Mutating a minibinder against dynein light chain

This site on dynein light chain poses a mixed chemical problem. A binder has to satisfy the backbone hydrogen bonds of exposed strands, cover the hydrophobic side chains between them, and sit beside a helix that carries both positive and negative charge. All structures and outcomes here come from computation, and none from measured binding.

Target sequence: MPPIDETKPAGSASPAPREKLEAQVKSADMTEDMQQEAVEVAQEAMAKFTLEKDIAQHIKRTFDERKGPTWHCIVGRNFGSFVTHETKHFIYFYLGHCAILLFKTQ

Starting binder sequence: QEEIGAEDADIVIEVPDDDEDDEEEVDVPIYPEEDGVYVIYLPGNQRLAIAAPPRDVRVVRRNGRIIIYIRLPQ

Co-folded model of the target and the binder:
Amino acid sequence: MPPIDETKPAGSASPAPREKLEAQVKSADMTEDMQQEAVEVAQEAMAKFTLEKDIAQHIKRTFDERKGPTWHCIVGRNFGSFVTHETKHFIYFYLGHCAILLFKTQ
Amino acid sequence: QEEIGAEDADIVIEVPDDDEDDEEEVDVPIYPEEDGVYVIYLPGNQRLAIAAPPRDVRVVRRNGRIIIYIRLPQ
Repeated sequence: MPPIDETKPAGSASPAPREKLEAQVKSADMTEDMQQEAVEVAQEAMAKFTLEKDIAQHIKRTFDERKGPTWHCIVGRNFGSFVTHETKHFIYFYLGHCAILLFKTQ
Repeated sequence: QEEIGAEDADIVIEVPDDDEDDEEEVDVPIYPEEDGVYVIYLPGNQRLAIAAPPRDVRVVRRNGRIIIYIRLPQ
């Protein structure tokens, strides 16, 4: 009952575009329009700011203003995210070196 | 209600940390830098910025990881 050879090939890495920051959406529970808006606001923030705190603040405040309170934004370099309950307004994506989590409460 | 654990959190974030710690969770203090934004300093000159109310967030260190528990308000 031994299985066939268990050797696994390494996964292929996708080349990152050098000229533009493209988002890699890892998980989302929001409309396609809102996902696109989140990416665009994040691109704008990263064009203006280098510090993660300024990026997070810009995204959060922009979404609070446009979509109503209360949005929360977490910005870091490399983190994992687990959603333990269904949330209706949630996106987790990579943009450049940043991992960005944006979600609404209420 | 003061502490948020894995069973109470709506969102869990894990960040790899080079330090190996005991199995028990140890709270990591959160220092407000701006109104509504908090920064956690990580090894390797990394930062994790949190634009969320502190009552909704708990940060702990366990088993070589930084773990962030987030509870959505009612």

In the starting model, binder strand 1 pairs with the backbone of target G80, F82 and T84, while strand 3 pairs with target C73 and V75. Binder I11, I13, L48 and I50 cover a hydrophobic surface formed by target I74, F79 and F103. Binder strands 2 and 3 also lean against the target helix that bears E52, K53, A56, Q57 and K60. Each design is compared with the parent sequence, meaning the best one so far.

1. R47→T + A49→F is predicted to be harmless, and the parent sequence stays. On strand 3, threonine gives up the arginine's salt bridge to target E52. Phenylalanine keeps the alanine's contacts with target E52 and K53 and its backbone bond to V75. Position 49 apparently has room for a ring, although a gain from one mutation could mask a loss from the other.

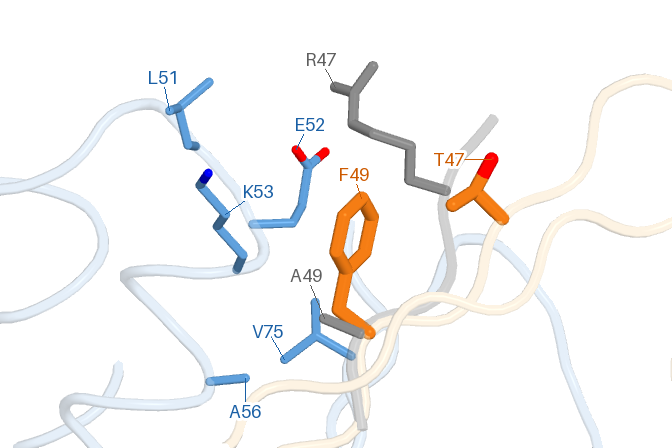
R47→T and A49→F near target E52, K53 and V75, with old side chains gray, new ones orange and target residues blue. Here and below, any dashes link polar atoms that lie close in one sampled model; the text follows the consensus of the predictions, so the two can differ.

2. A51→F scores far below the parent sequence and is dropped. The alanine, on strand 3, fits against target A56 and K60 while its backbone pairs with C73. With phenylalanine, the binder cannot be placed reliably. A likely reason is that the ring is too large for the space between strand and helix.

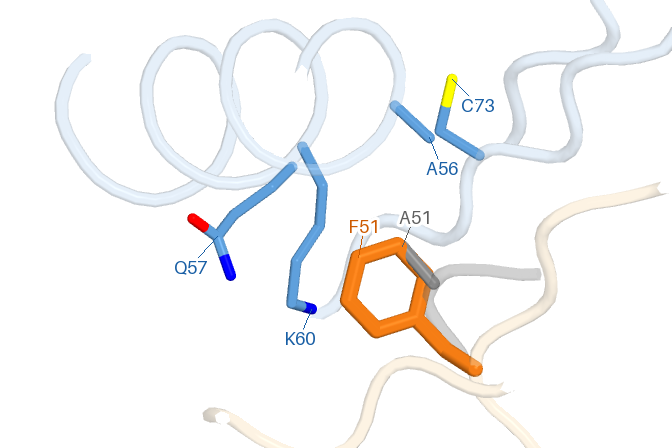
A51→F with target A56, Q57, K60 and C73.

3. A49→K + I70→V is predicted to be very harmful and is discarded. No dependable complex emerges, so the new contacts are unknown. Lysine would bring positive charge close to target K53, though also to E52, while binder I70 on strand 5 only grazes target I74 in the parent. Position 49 is the more plausible cause, but the pair does not isolate it.

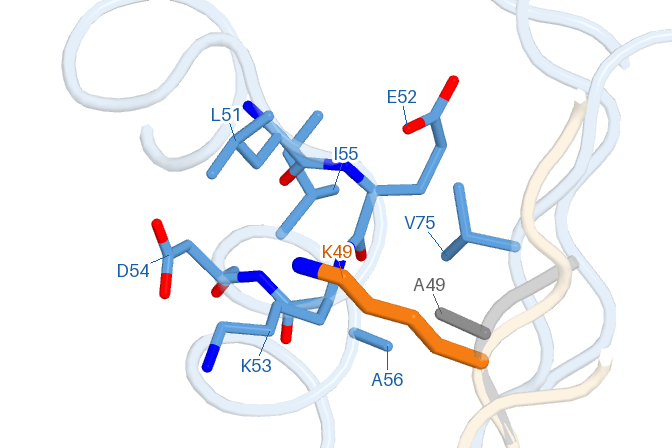
A49→K laid onto the parent's pose, near target E52, K53, A56 and V75.

4. E14→V is expected to enhance affinity and gives the new parent sequence. This strand 1 position keeps its backbone bond to target G80 but stops touching F82. Binder V12 now rests on that ring, and binder E33 meets target K53. Valine favors strand geometry, so it may steady the pairing.

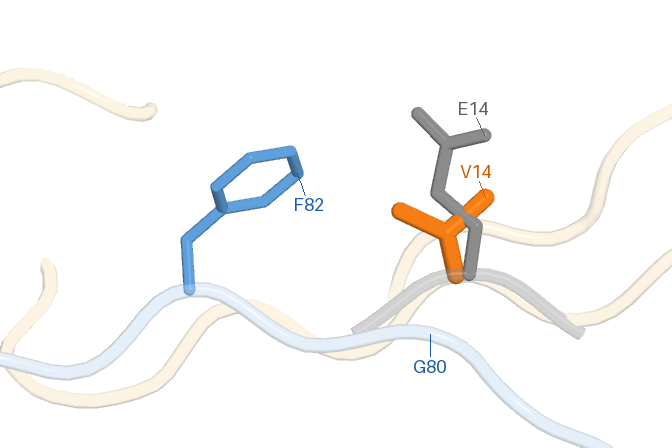
E14→V beside target G80 and F82.

5. E33→W + D35→L + R47→N + A49→D scores below the parent sequence and is not kept. Binder loop position 33 loses its salt bridge to target K53, and position 47 loses its bridge to target E52. The new D49 also puts negative charge beside that glutamate. These electrostatic costs may outweigh the contacts that binder L35 gains with target Q57 and R61.

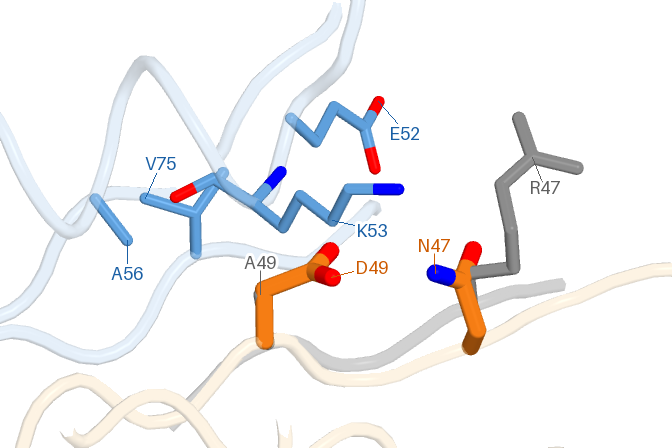
A49→D and R47→N near target E52, K53, A56 and V75.

6. D56→Q scores level with the parent sequence, which stays. Neither side chain at this strand 4 position holds a contact with the target. Elsewhere, binder D35 gains a hydrogen bond to target Q57 and binder E33 stops packing against target K53, with no evident net effect.

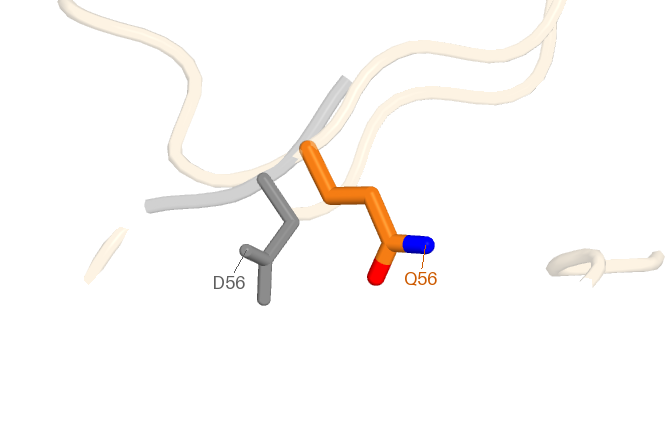
D56→Q, with no target residue close enough to draw.

7. D8→G is predicted to be harmless but is not carried forward. The position lies in the loop before strand 1 and has no lasting target contact in either form, which probably explains why its charge is dispensable.

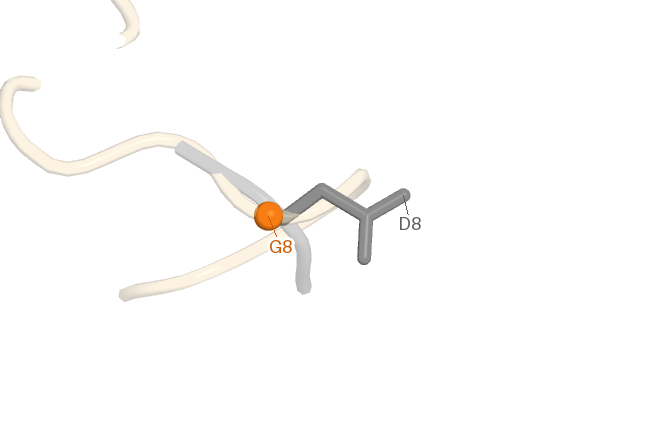
D8→G, with no target residue in drawing range.

8. I11→V + V14→I + E33→Y + I50→H is expected to reduce affinity sharply and is dropped. On strand 3, histidine loses the isoleucine's contact with target I74, the binder shifts, and its L48 leaves target I74 and F79. Binder V11 keeps target F103 but loses V83, binder Y33 cannot form the salt bridge to target K53, and binder I14 reaches target F82. A polar ring on the hydrophobic surface is a reasonable suspect, though it is not tested alone.

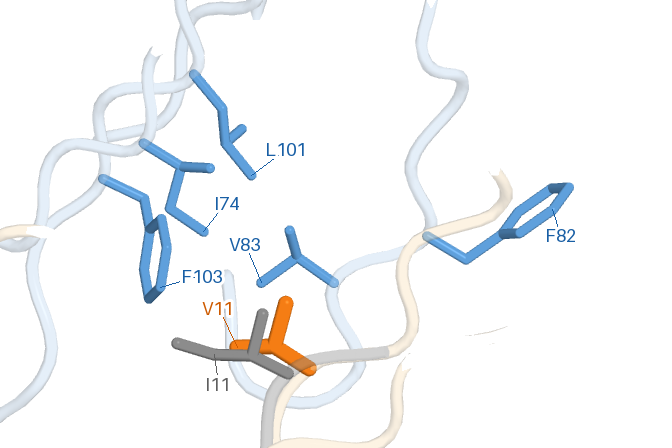
I11→V among target I74, V83, L101 and F103.

9. I11→K + V15→I + D35→E + A49→I scores far below the parent sequence and is rejected. Lysine leaves target V83 and reaches E86 and T105. The binder moves, and strand 1 loses both its backbone pairing with target F82 and its packing against F79. Binder I49 keeps the alanine's contacts, I15 stays peripheral, and E35 gains a hydrogen bond to target Q57. Charge at the hydrophobic position 11 may be what dislodges the strand.

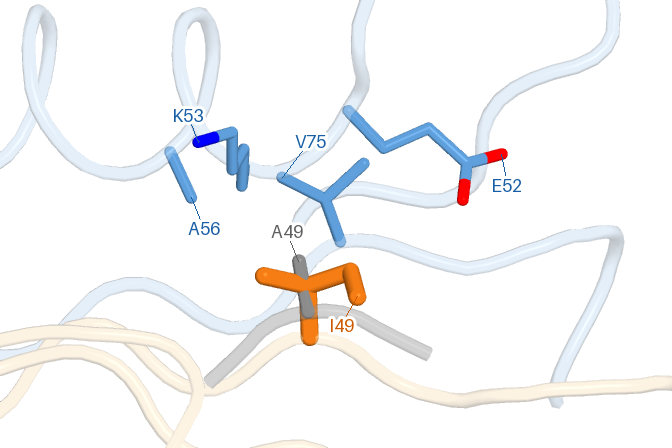
A49→I with target E52, K53, A56 and V75.

10. P54→I + L72→H is predicted to be helpful, and both loop mutations enter the parent sequence. Position 54 makes no stable target contact before or after, and the new histidine only brushes target H72 and T105, where leucine lay against H72. Binder P53, however, gains packing against target T70 and H72. Replacing the adjacent proline may let this loop settle onto the target.

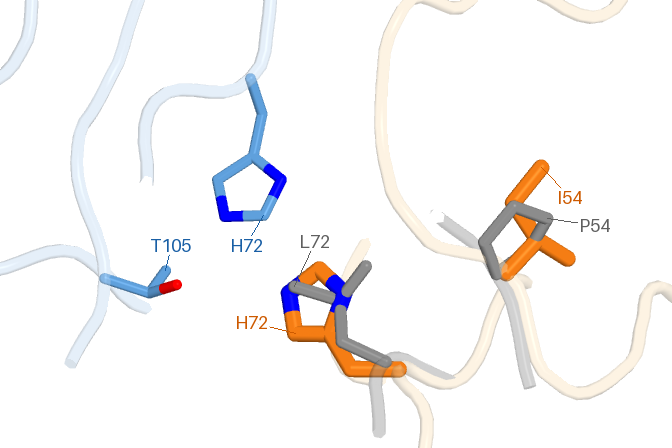
L72→H and P54→I, shown with target H72 and T105.

11. D35→N makes no clear difference to the prediction, and the parent sequence stands. Both the acid and the amide at this loop position just skim the target helix near Q57. Binder I13 picks up a contact with target I74 without apparent benefit.

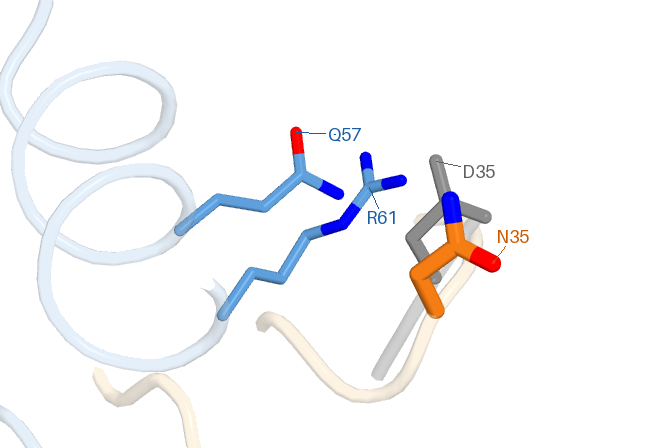
D35→N near target Q57 and R61.

12. V15→H + A51→N is predicted to be strongly harmful and is set aside. Asparagine keeps the backbone bond to target C73 and adds a hydrogen bond with target H72, but no longer sits against A56. Binder H15 remains marginal, yet its strand loses backbone pairing with target G80 and F82. Either mutation could be responsible, one from within strand 1 and the other by crowding strand 3.

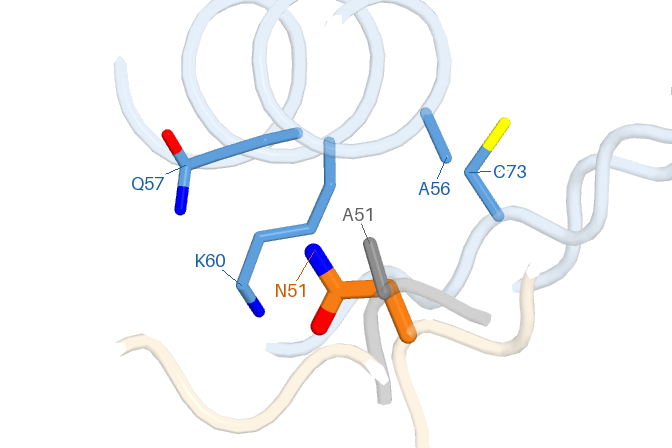
A51→N with target A56, Q57, K60 and C73.

13. H72→L in the binder scores above the parent sequence and replaces it. The restored leucine again lies against target H72, probably offering that ring a better nonpolar surface. This design differs from design 4 only by P54→I, which points to that mutation as the source of the gain in design 10.

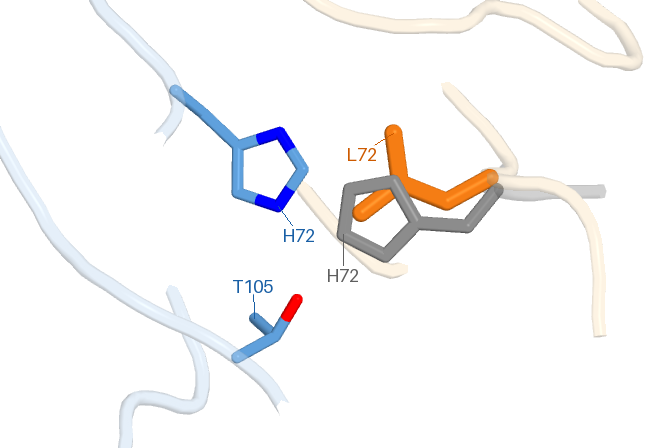
Binder H72→L beside target H72 and T105.

14. L48→I is predicted to be harmless, and leucine is retained. On strand 3, isoleucine holds target F79 but loses I74. Binder I50 also covers that target residue, which may make the loss affordable.

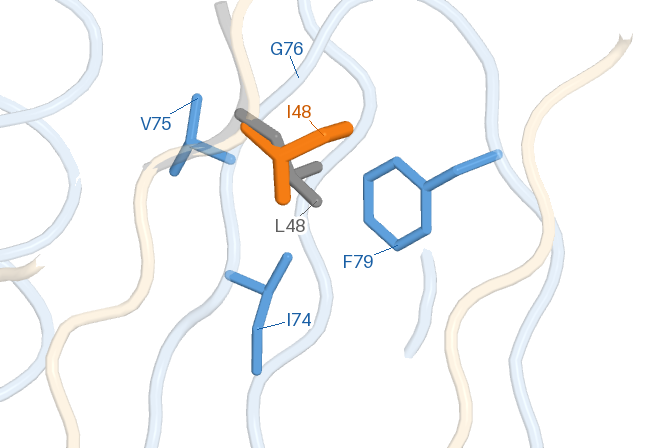
L48→I near target I74, V75, G76 and F79.

15. D10→E + D35→E + A51→Q + A52→L is expected to reduce affinity and is dropped. In this parent, binder D35 hydrogen bonds to target Q57 and R61 and forms a salt bridge with the latter; glutamate loses all of this. Binder Q51 adds contact with target Q57 and C73, binder L52 reaches target I74, and position 10 stays peripheral. Binder L72 meanwhile leaves target H72. The added packing does not appear to offset the losses, and may reflect crowding.

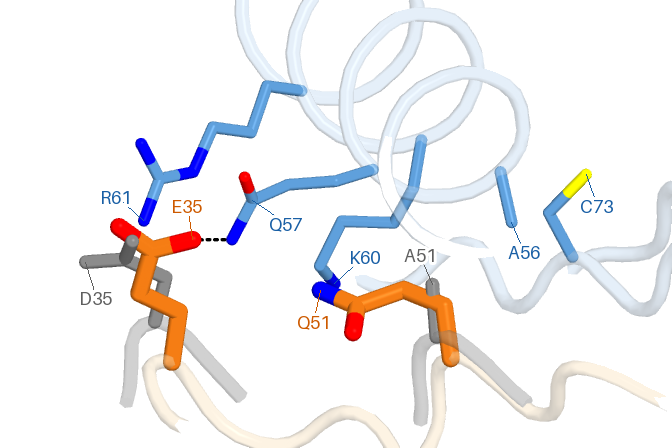
A51→Q and D35→E with target A56, Q57, K60, R61 and C73.

16. I11→V + A51→L scores below the parent sequence and is not kept. Valine preserves the contacts with target V83 and F103. Leucine extends to target Q57, while binder V37 loses target K53 and Q57, and binder L72 moves from target H72 to F103. The larger residue at 51 probably wedges strand 2 away from the helix.

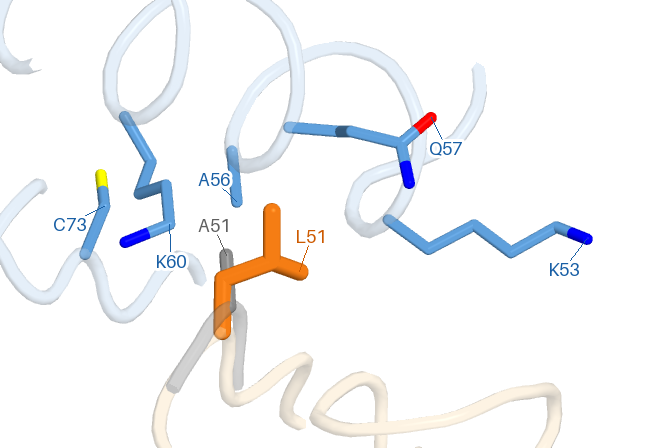
A51→L among target K53, A56, Q57, K60 and C73.

17. N45→G + L48→I is expected to leave affinity about unchanged, so the parent sequence stays. Glycine removes a glancing loop contact with target R77. Isoleucine again keeps target F79 and gives up I74, in agreement with design 14.

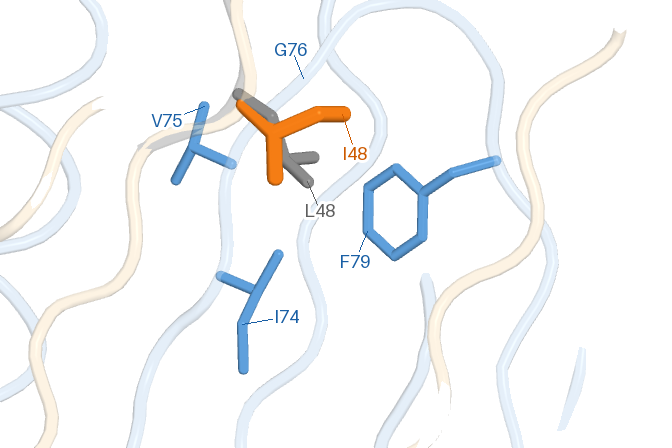
L48→I with target I74 and F79.

18. I4→L + D19→E + Q46→E + A51→S is predicted to be helpful, and all four mutations are kept. On strand 3, glutamate turns a faint contact with target R77 into packing and a salt bridge. Serine is small enough to preserve the alanine's fit against target A56 and K60 and its backbone bond to C73. Binder loop positions 4 and 19 stay off the interface. The salt bridge is the most visible explanation, but no design isolates it.

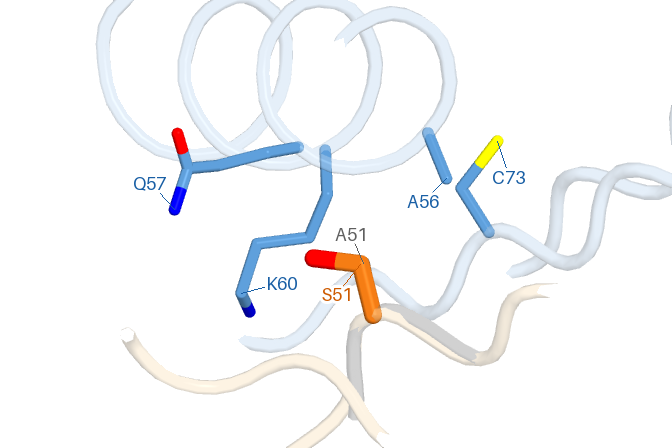
A51→S with target A56, Q57, K60 and C73.

Design 18 is the best overall and scores far above the start, with a confidently predicted interface. It carries I4→L + E14→V + D19→E + Q46→E + A51→S + P54→I.

Final binder sequence: QEELGAEDADIVIVVPDDEEDDEEEVDVPIYPEEDGVYVIYLPGNERLAISAPIRDVRVVRRNGRIIIYIRLPQ

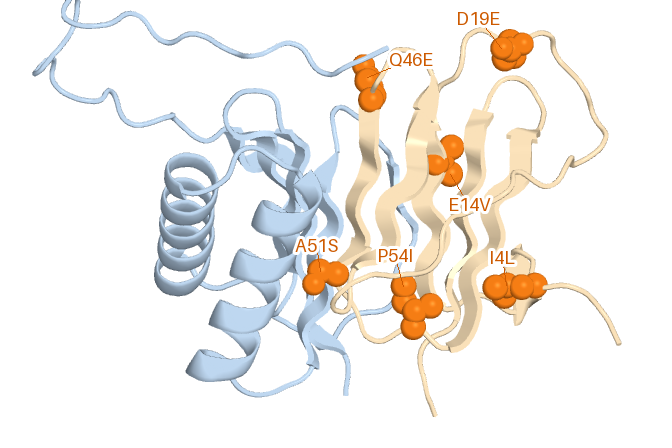
The whole final complex, with the target pale blue, the binder pale orange and side chains that differ from the start as orange spheres.

The predictions favor a binder that pairs with the target along two strands: binder 12 and 14 with target F82 and G80, and binder 49 and 51 with target V75 and C73. Between them, binder 11, 13, 48 and 50 are best kept aliphatic to cover target I74, F79, V83 and F103, with either leucine or isoleucine at 48. Valine is preferred to glutamate at binder 14, isoleucine to proline at 54, and leucine to histidine at 72.

Against the target helix, the models favor a small residue, alanine or serine, at binder 51, with V37 and V39 packed alongside. Binder 49 accepts alanine and, at least together with T47, phenylalanine. At the rim, the best design matches binder E46 to target R77 and binder R47 to target E52, although the latter bridge appears replaceable.

The clearest thing to avoid is bulk at binder 51, where every design with a residue larger than serine scores below its parent. The predictions also caution against charge at binder 11 or 49 and histidine at 50, though that evidence comes only from combined mutations.